# Side-chain edits in a minibinder against a DUF5625 family protein

The target was a DUF5625 family protein from an unclassified Methylobacterium.

Target sequence: MKRRTLPIYIVLLGALACANAPTNAAEFDSKEVPFQAGIKSSQAEFILDVWNKARHSFYINLYFNAGSRDDPDRNKDRDRVRKIAGHGGYNIITKRRIDNGLTIPVRLTIVRLNGKDDELILDKVYDDPIGDGFTERYYAKLIVRYSLEPGIYKARIEALKDLPSLQTVPVQFDVHVAYDRS

Starting binder sequence: SKIVTFRKLDRFLKVAKKKLPELYEMLVSIKRINRGKGYVSEDAVLDAQEDVKAPLSLYFSFEQILKEED

Computed backbone of the complex, before any changes:
């Protein structure tokens, strides 16, 4: 389960707010919306307010049933969704993904909103988003990491193919700032 | 559910990098998608170890790291 506990935590101690905004930047730069990724032509979109120039990672997140690792219903659904999403692991010796699962083609459109004329920033088909890890609630497939200048954007995703096995999986279209320095 | 702070995860990442690079890469990906929180689920780390068939010594190392005070 993904919770929005991050936006709740505000550290305000006198004048601290004027000097620091890293938590606020993360909250302003992240969004997640439901998306029917397995139904051709279905679309989802969100508005993203970018405060600082940053590289953003765009994902589709494939959810499995909530529960503990002792719950056989959770474990069975996690195994099912893992086969669809791919494992996201990377073999450092072969330089290959261990398992990338189902090919889920999507179109991603990013437009900068200007109040009068929108500026097309990105309009591209991504025919095989790659597995990029998981949480206790979902498997993530990376669409792209893309740098955005400060501004207000509309990001839209479109499913390009009917995928019956994916139609039973809750999916969210997600973005957040990319941190690549592990 | 139980959590693993990034401080403890980074400790375990160092162990995994030496002992099982496949696990290390998977844990890096898990950390990356959770970076806004500053922690990951303990279940996700244990699921990762199961998925790569980590040896028992890695489970023990993880357990020892979890017992440390933050």
């Amino acid at each position: 389960m993904k919770r929005r506990t991050l936006p709740i935590y505000i550290v305000l101690l006198g004048a601290l707010a004027c000097a620091n905004a890293p938590t606020n930047a993360a909250e302003f730069d992240s969004k997640e919306v439901p998306f029917q990724a397995g139904i051709k032509s279905s679309q989802a979109e969100f508005i993203l307010d970018v405060w600082n120039k940053a590289r953003h990672s765009f994902y589709i997140n494939l959810y499995f049933n909530a529960g503990s690792r002792d719950d056989p219903d959770r474990n069975k659904d996690r195994d099912r969704v893992r086969k669809i999403a791919g494992h996201g692991g990377y073999n450092i010796i072969t330089k290959r993904r261990i398992d990338n699962g189902l090919t889920i083609p999507v179109r991603l459109t990013i437009v900068r909103l200007n109040g009068k004329d929108d500026e097309l920033i990105l309009d591209k088909v991504y025919d095989d988003p790659i597995g990029d890890g998981f949480t206790e609630r979902y498997y993530a497939k990376l669409i792209v990491r893309y740098s955005l200048e400060p501004g207000i954007y509309k990001a839209r995703i479109e499913a390009l193919k009917d995928l019956p096995s994916l139609q039973t999986v809750p999916v969210q279209f997600d973005v957040h700032v990319a941190y690549d320095r592990s | 559910s139980k959590i693993v702070t990034f401080r403890k995860l980074d400790r375990f990442l160092k162990v995994a990098k030496k002992k099982l690079p496949e696990l290390y890469e998977m844990l890096v990906s898990i950390k990356r998608i959770n970076r806004g929180k500053g922690y990951v689920s303990e279940d996700a780390v244990l699921d990762a170890q199961e998925d790569v068939k980590a040896p028992l010594s890695l489970y023990f190392s993880f357990e020892q790291i979890l017992k440390e005070e933050d």

Every structure and binding outcome described here was computed, not measured.

## 1. R35G

With R35G, computed binding stayed about level. Arg35, in a binder loop, had rested against the target's Tyr179, whereas glycine only grazed it. That contact seemed dispensable in the starting sequence, which remained the parent.

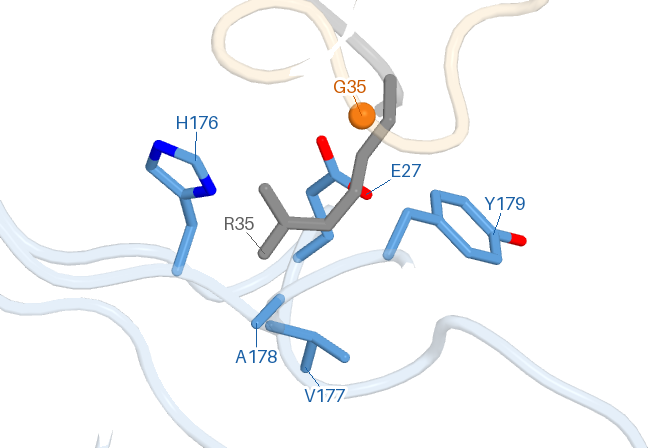
R35G near the target's His176, Ala178 and Tyr179, with the old side chain gray, the new one orange and target residues blue. Throughout, dashed lines are the polar contacts of just the one model drawn; the text goes by what most predictions agree on, which may be fewer bonds.

## 2. K37Q

The K37Q design ranked alongside the parent sequence and was not kept. Neither lysine nor glutamine made lasting contact with the target from this loop position. The binder's Arg35 gained a hydrogen bond to the backbone of target Tyr179, without evident benefit.

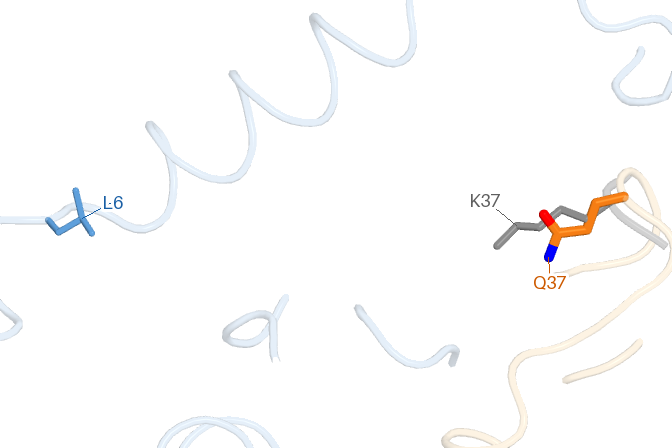
K37Q and the target's Leu6.

## 3. D47K

D47K was predicted to destabilize the complex severely. Asp47, in binder helix 3, had formed salt bridges with the target's Arg69, Arg74 and Arg78 and lain against Phe134. The lysine design could not be placed reliably, probably because it put a positive charge among three arginines.

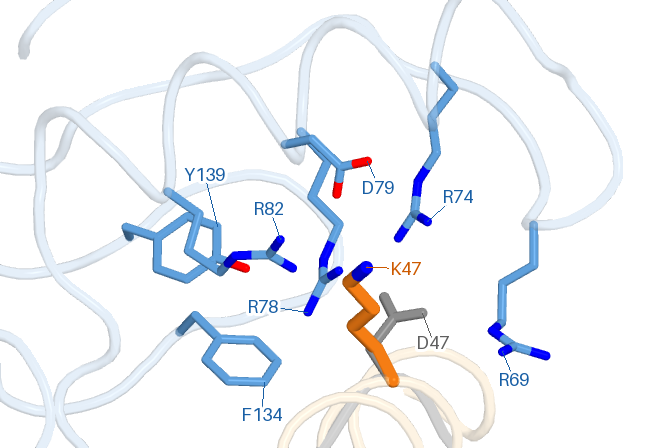
D47K overlaid on the parent's pose, with target Arg69, Arg74, Arg78 and Phe134.

## 4. M26L, N34M and G36L

Together, M26L, N34M and G36L made the design far less likely to bind, by the model. In binder helix 2, Met26 had packed against target His87 and Phe134, and Asn34 had brushed Thr135; the loop residue Gly36 had no steady partner. No dependable pose emerged, and the loss could not be assigned to any one edit.

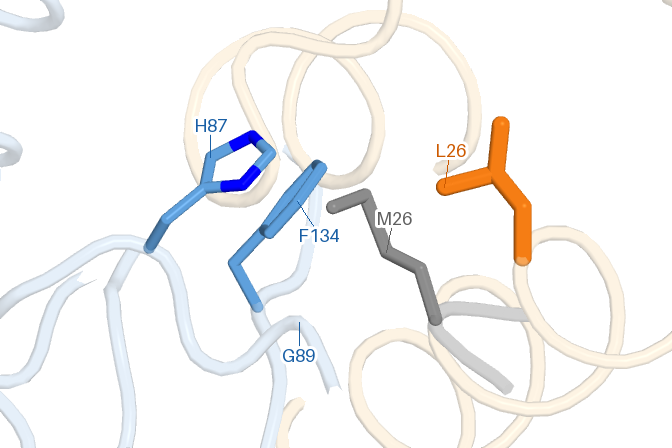
M26L superimposed on the parent's pose, with target His87, Gly89 and Phe134.

## 5. G36A

G36A was expected to leave affinity essentially unchanged and was not retained. Like glycine, alanine stayed clear of the target. Elsewhere, binder Ser29 gained a hydrogen bond to target Asp132 and binder Ile33 reached Tyr138, while binder Glu25 left Tyr90, with no net effect.

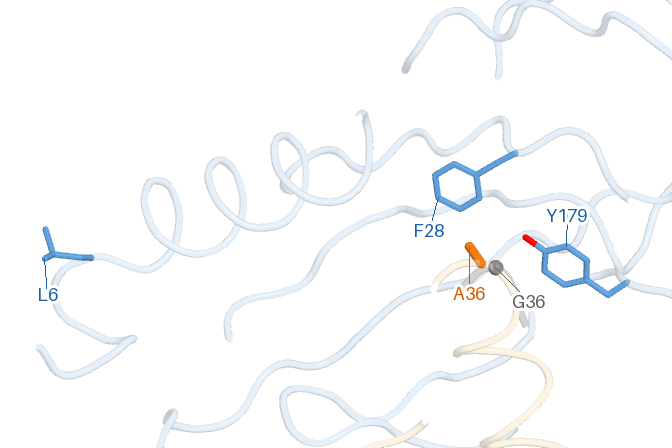
G36A with target Leu6, Phe28 and Tyr179.

## 6. M26Y

Computed binding went down with M26Y. The flexible methionine had fitted against the target's His87 and Phe134, and a rigid tyrosine ring may have been harder to accommodate. The new pose was too uncertain to confirm this.

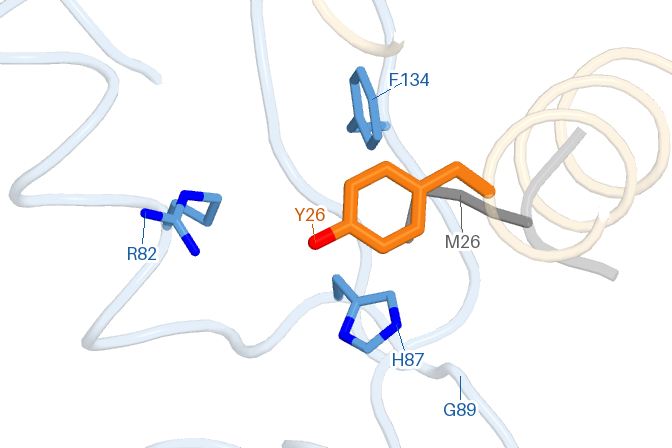
M26Y beside target Arg82, His87 and Phe134.

## 7. R35N

R35N neither raised nor lowered the ranking appreciably, so the parent sequence stood. Asparagine only skimmed target Ala178 and Tyr179, again suggesting that the starting binder depended little on the packing of its long arginine side chain.

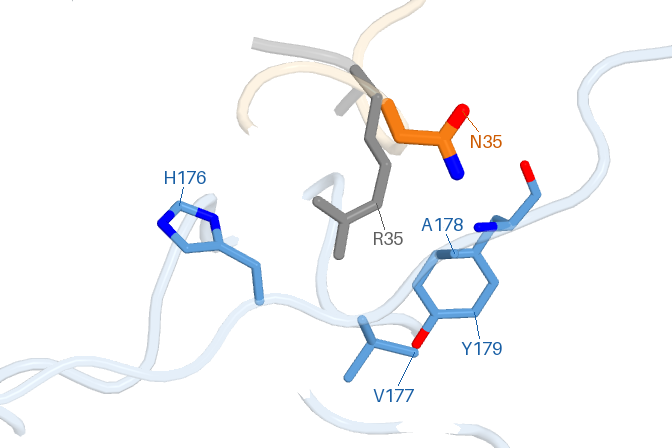
R35N near the target's Ala178 and Tyr179.

## 8. D47W

D47W was expected to reduce affinity, and no trustworthy pose was found. Tryptophan can stack against arginine, but cannot replace the aspartate's salt bridges to target Arg69, Arg74 and Arg78. Taken with D47K, this pointed to a need for negative charge here.

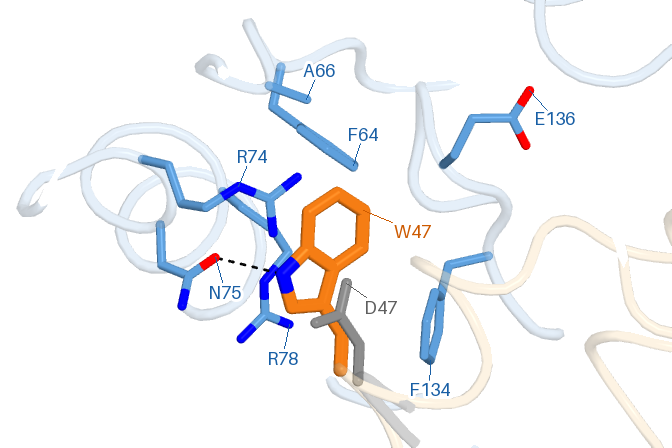
D47W among target Arg74, Arg78 and Phe134.

## 9. S29G

The S29G design ranked higher and became the parent sequence. Ser29, in binder helix 2, had lightly touched target Gly88, Asp132 and Gly133; glycine lightly touched Asp132, Gly133 and Phe134. The binder's Arg32 now packed against Asp132 and hydrogen-bonded to its backbone. Removing the side chain may have let the helix settle more snugly against this stretch of target strand.

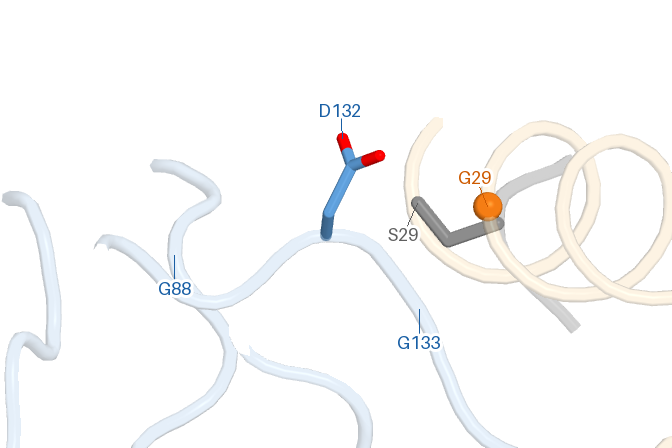
S29G with target Gly88, Asp132 and Gly133.

## 10. R35G

Applied to the new parent sequence, R35G sent computed binding sharply down. Arg35 had still leaned on target Tyr179, and the glycine design had no reliable pose. The contacts did not explain why a previously neutral edit was now so costly.

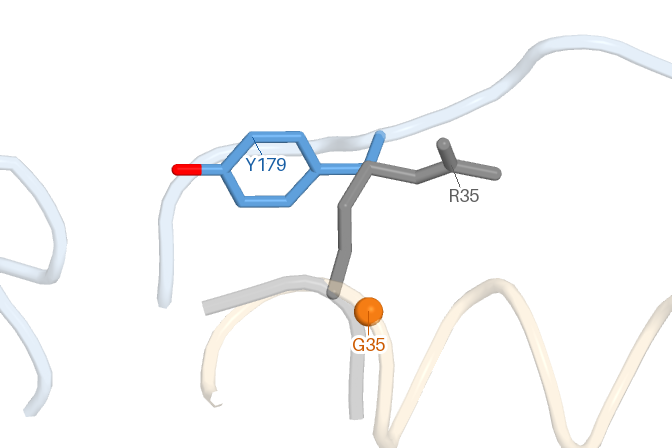
R35G beside the target's Tyr179.

## 11. I33V, R35G and E50D

The combination of I33V, R35G and E50D was predicted to stabilize the complex, and all three edits were carried forward. In binder helix 2, Val33 kept isoleucine's contacts with target Tyr59, Gly133 and Ala140, gave up Asp132, Thr135 and Tyr138, and added Phe134 and a hydrogen bond from its own backbone to His176. Gly35 hardly reached target Tyr179, but the binder's Phe6 and Lys31 now packed against that ring. In helix 3, Asp50 preserved glutamate's salt bridge to target Arg69.

The new partners for Tyr179 may have compensated for losing Arg35, although no single edit could be credited with the gain.

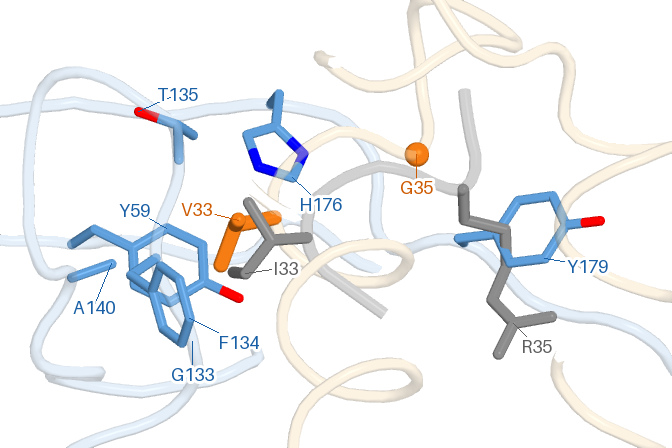
I33V and R35G with target Tyr59, Phe134, Ala140, His176 and Tyr179.

## 12. G29T

G29T made the design less likely to bind, by the model. Threonine only grazed target His87, Asp132 and Gly133. Binder Arg32 lost its packing on Asp132 and its hydrogen bond to that residue's backbone, and binder Val33 left Gly133. New packing of Arg32 on target Arg145 and of binder Asp47 on Arg69 did not compensate. As with serine, a side chain here appeared to hinder the fit of its neighbors.

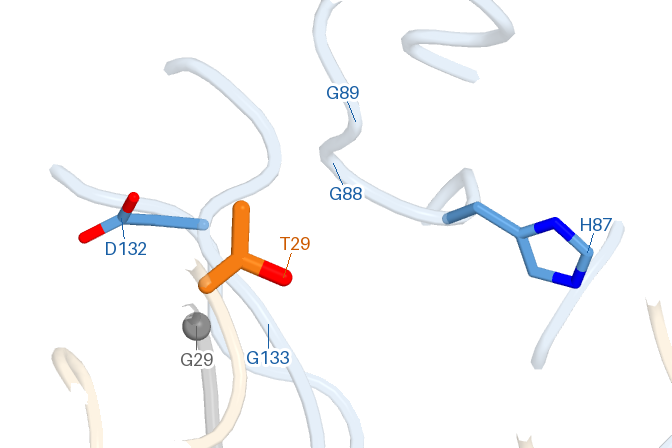
G29T near target His87, Asp132 and Gly133.

## 13. V33E

With V33E, the design ranked far lower and could not be positioned with confidence. Valine had nestled among the target's Tyr59, Gly133, Phe134 and Ala140. Burying a carboxylate in this largely nonpolar site, close to target Asp132, was probably unfavorable.

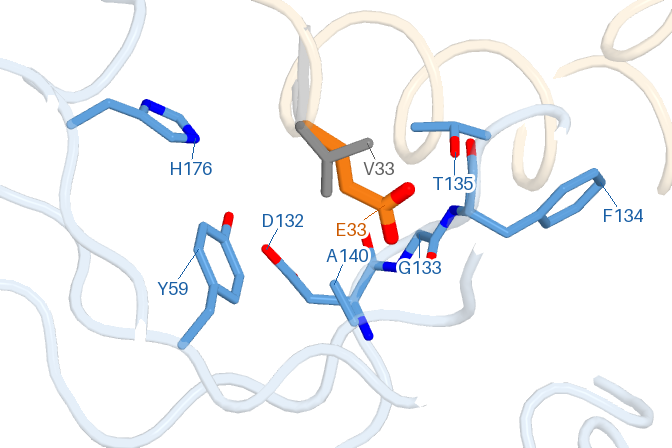
V33E laid onto the parent's pose, with target Tyr59, Asp132, Phe134 and Ala140.

## 14. M26K

M26K was expected to reduce affinity greatly. Met26 by now only brushed target His87 and Phe134, yet the lysine design adopted a different pose, in which residue 26 had no stable target contact. Such light contacts hardly explained the loss, though methionine may have helped to hold the binder's shape.

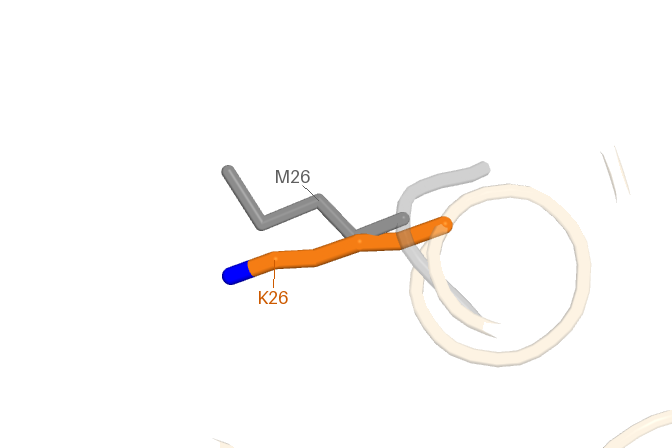
M26K with the old binder laid onto the new pose and no target residue near enough to draw.

## 15. P21Q

Computed binding fell steeply with P21Q, leaving no credible pose. Pro21, in binder helix 2, had packed against the target's Ile92. Glutamine is polar and lacks proline's backbone constraint, so either the nonpolar contact or the local geometry may have mattered.

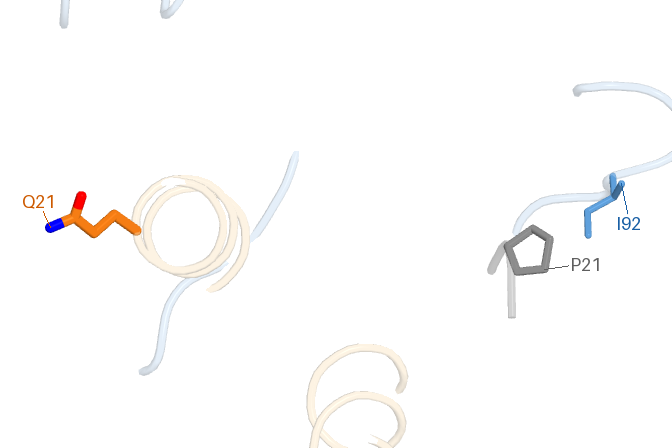
P21Q overlaid on the parent's pose beside target Ile92.

## 16. L56K

L56K was expected to enhance affinity and was adopted into the parent sequence. Neither leucine nor lysine at this position in binder helix 4 held any contact with the target, so the interface offered no explanation. An effect on the binder's own fold or surface was possible.

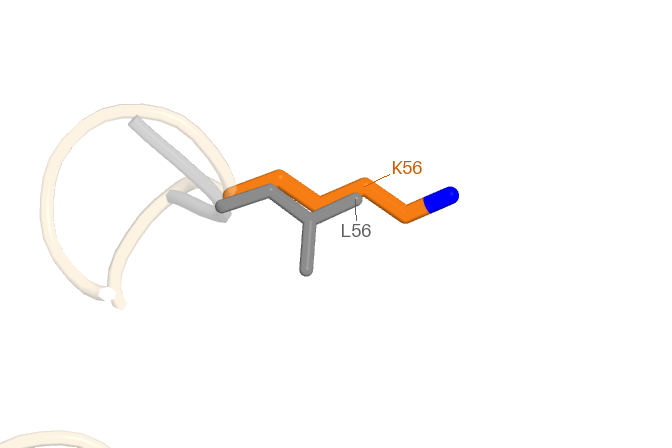
L56K, with no target residue close enough to be drawn.

## 17. R32E

R32E was predicted to destabilize the complex greatly. Arg32, in binder helix 2, had formed a salt bridge with target Asp132, packed against it and hydrogen-bonded to its backbone, despite the nearby positive charges of target Arg97 and Arg145. Glutamate gained a salt bridge to Arg145 and a hydrogen bond from its backbone to His176, but placed its negative charge near Asp132. Binder Val33 also lost contact with Ala140. Pairing with Asp132 appeared to be worth much more than pairing with Arg145.

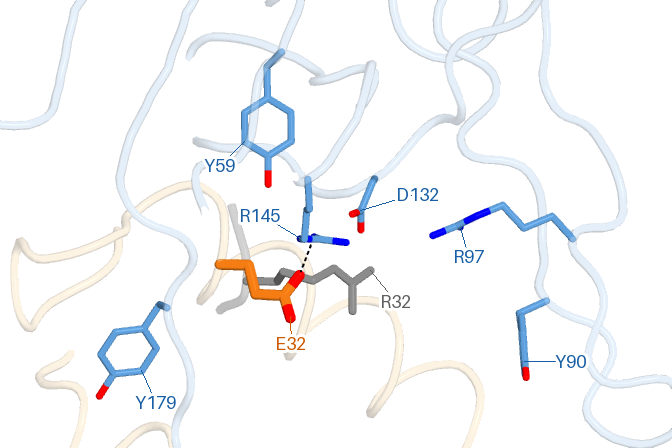
R32E with target Arg97, Asp132 and Arg145.

## 18. L13K, L20Y and V52A

The design combining L13K, L20Y and V52A ranked about level with the parent sequence and was not kept. These positions, in binder helix 1, a loop and helix 3, had no steady target contacts before or after, but the pose shifted. Binder Gly29 and Lys31 gained backbone-to-backbone hydrogen bonds with target Phe134, and Lys31 packed against Gly133 and moved away from the like charge of Arg181. Meanwhile, binder Phe6 and Lys31 lost their packing on Tyr179. The gains and losses may have offset each other.

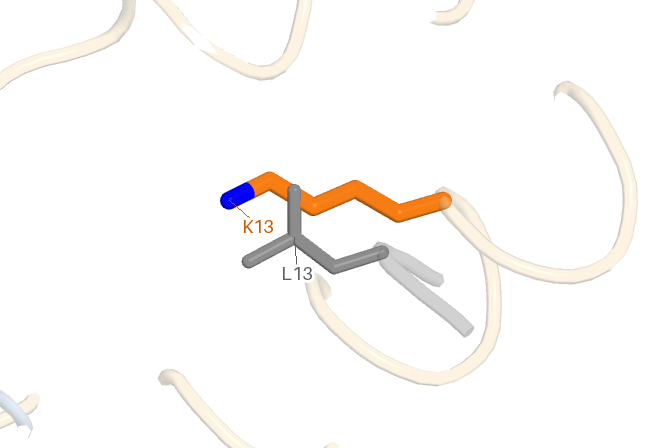
L13K, with no target residue within drawing range.

## The final design and the target's preferences

The best sequence was that of design 16, carrying S29G, I33V, R35G, E50D and L56K. It ranked far higher than the start, and its interface was predicted with confidence.

Final binder sequence: SKIVTFRKLDRFLKVAKKKLPELYEMLVGIKRVNGGKGYVSEDAVLDAQDDVKAPKSLYFSFEQILKEED

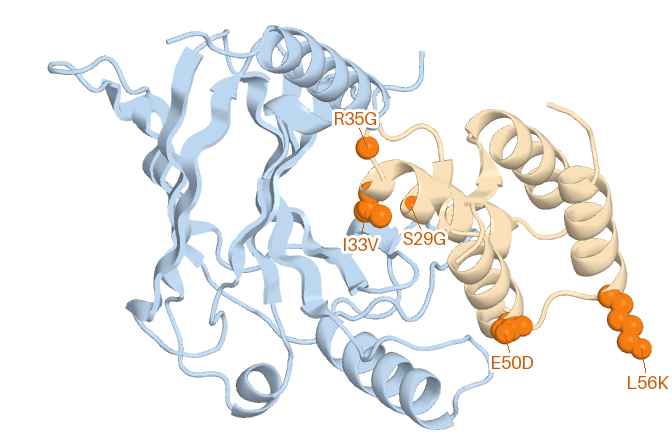
The final complex, with the target pale blue, the binder pale orange and side chains that differ from the start as orange spheres.

The predictions favored an acidic face on binder helix 3, opposite the target's arginines. Asp47 bridged Arg69, Arg74 and Arg78, Asp50 paired with Arg69, and Asp51 paired with Arg78 and Arg82.

On binder helix 2, they favored glycine at 29, arginine at 32 to engage target Asp132, and a compact hydrophobic residue such as valine at 33, against Tyr59, Phe134 and Ala140. Binder Ile30 on Phe134, Phe6 and Lys31 on Tyr179, and Asp10 paired with Arg181 also supported the modelled interface, but were never edited. Pro21 and Met26 were best left in place, and lysine was preferred at 56 for reasons that remained unclear.

The edits to avoid, by the model, were lysine or tryptophan at binder position 47, negative charge at 32 or 33, serine or threonine at 29, tyrosine or lysine at 26, and glutamine at 21. Glycine at 35 called for caution, because its predicted effect depended on the accompanying edits.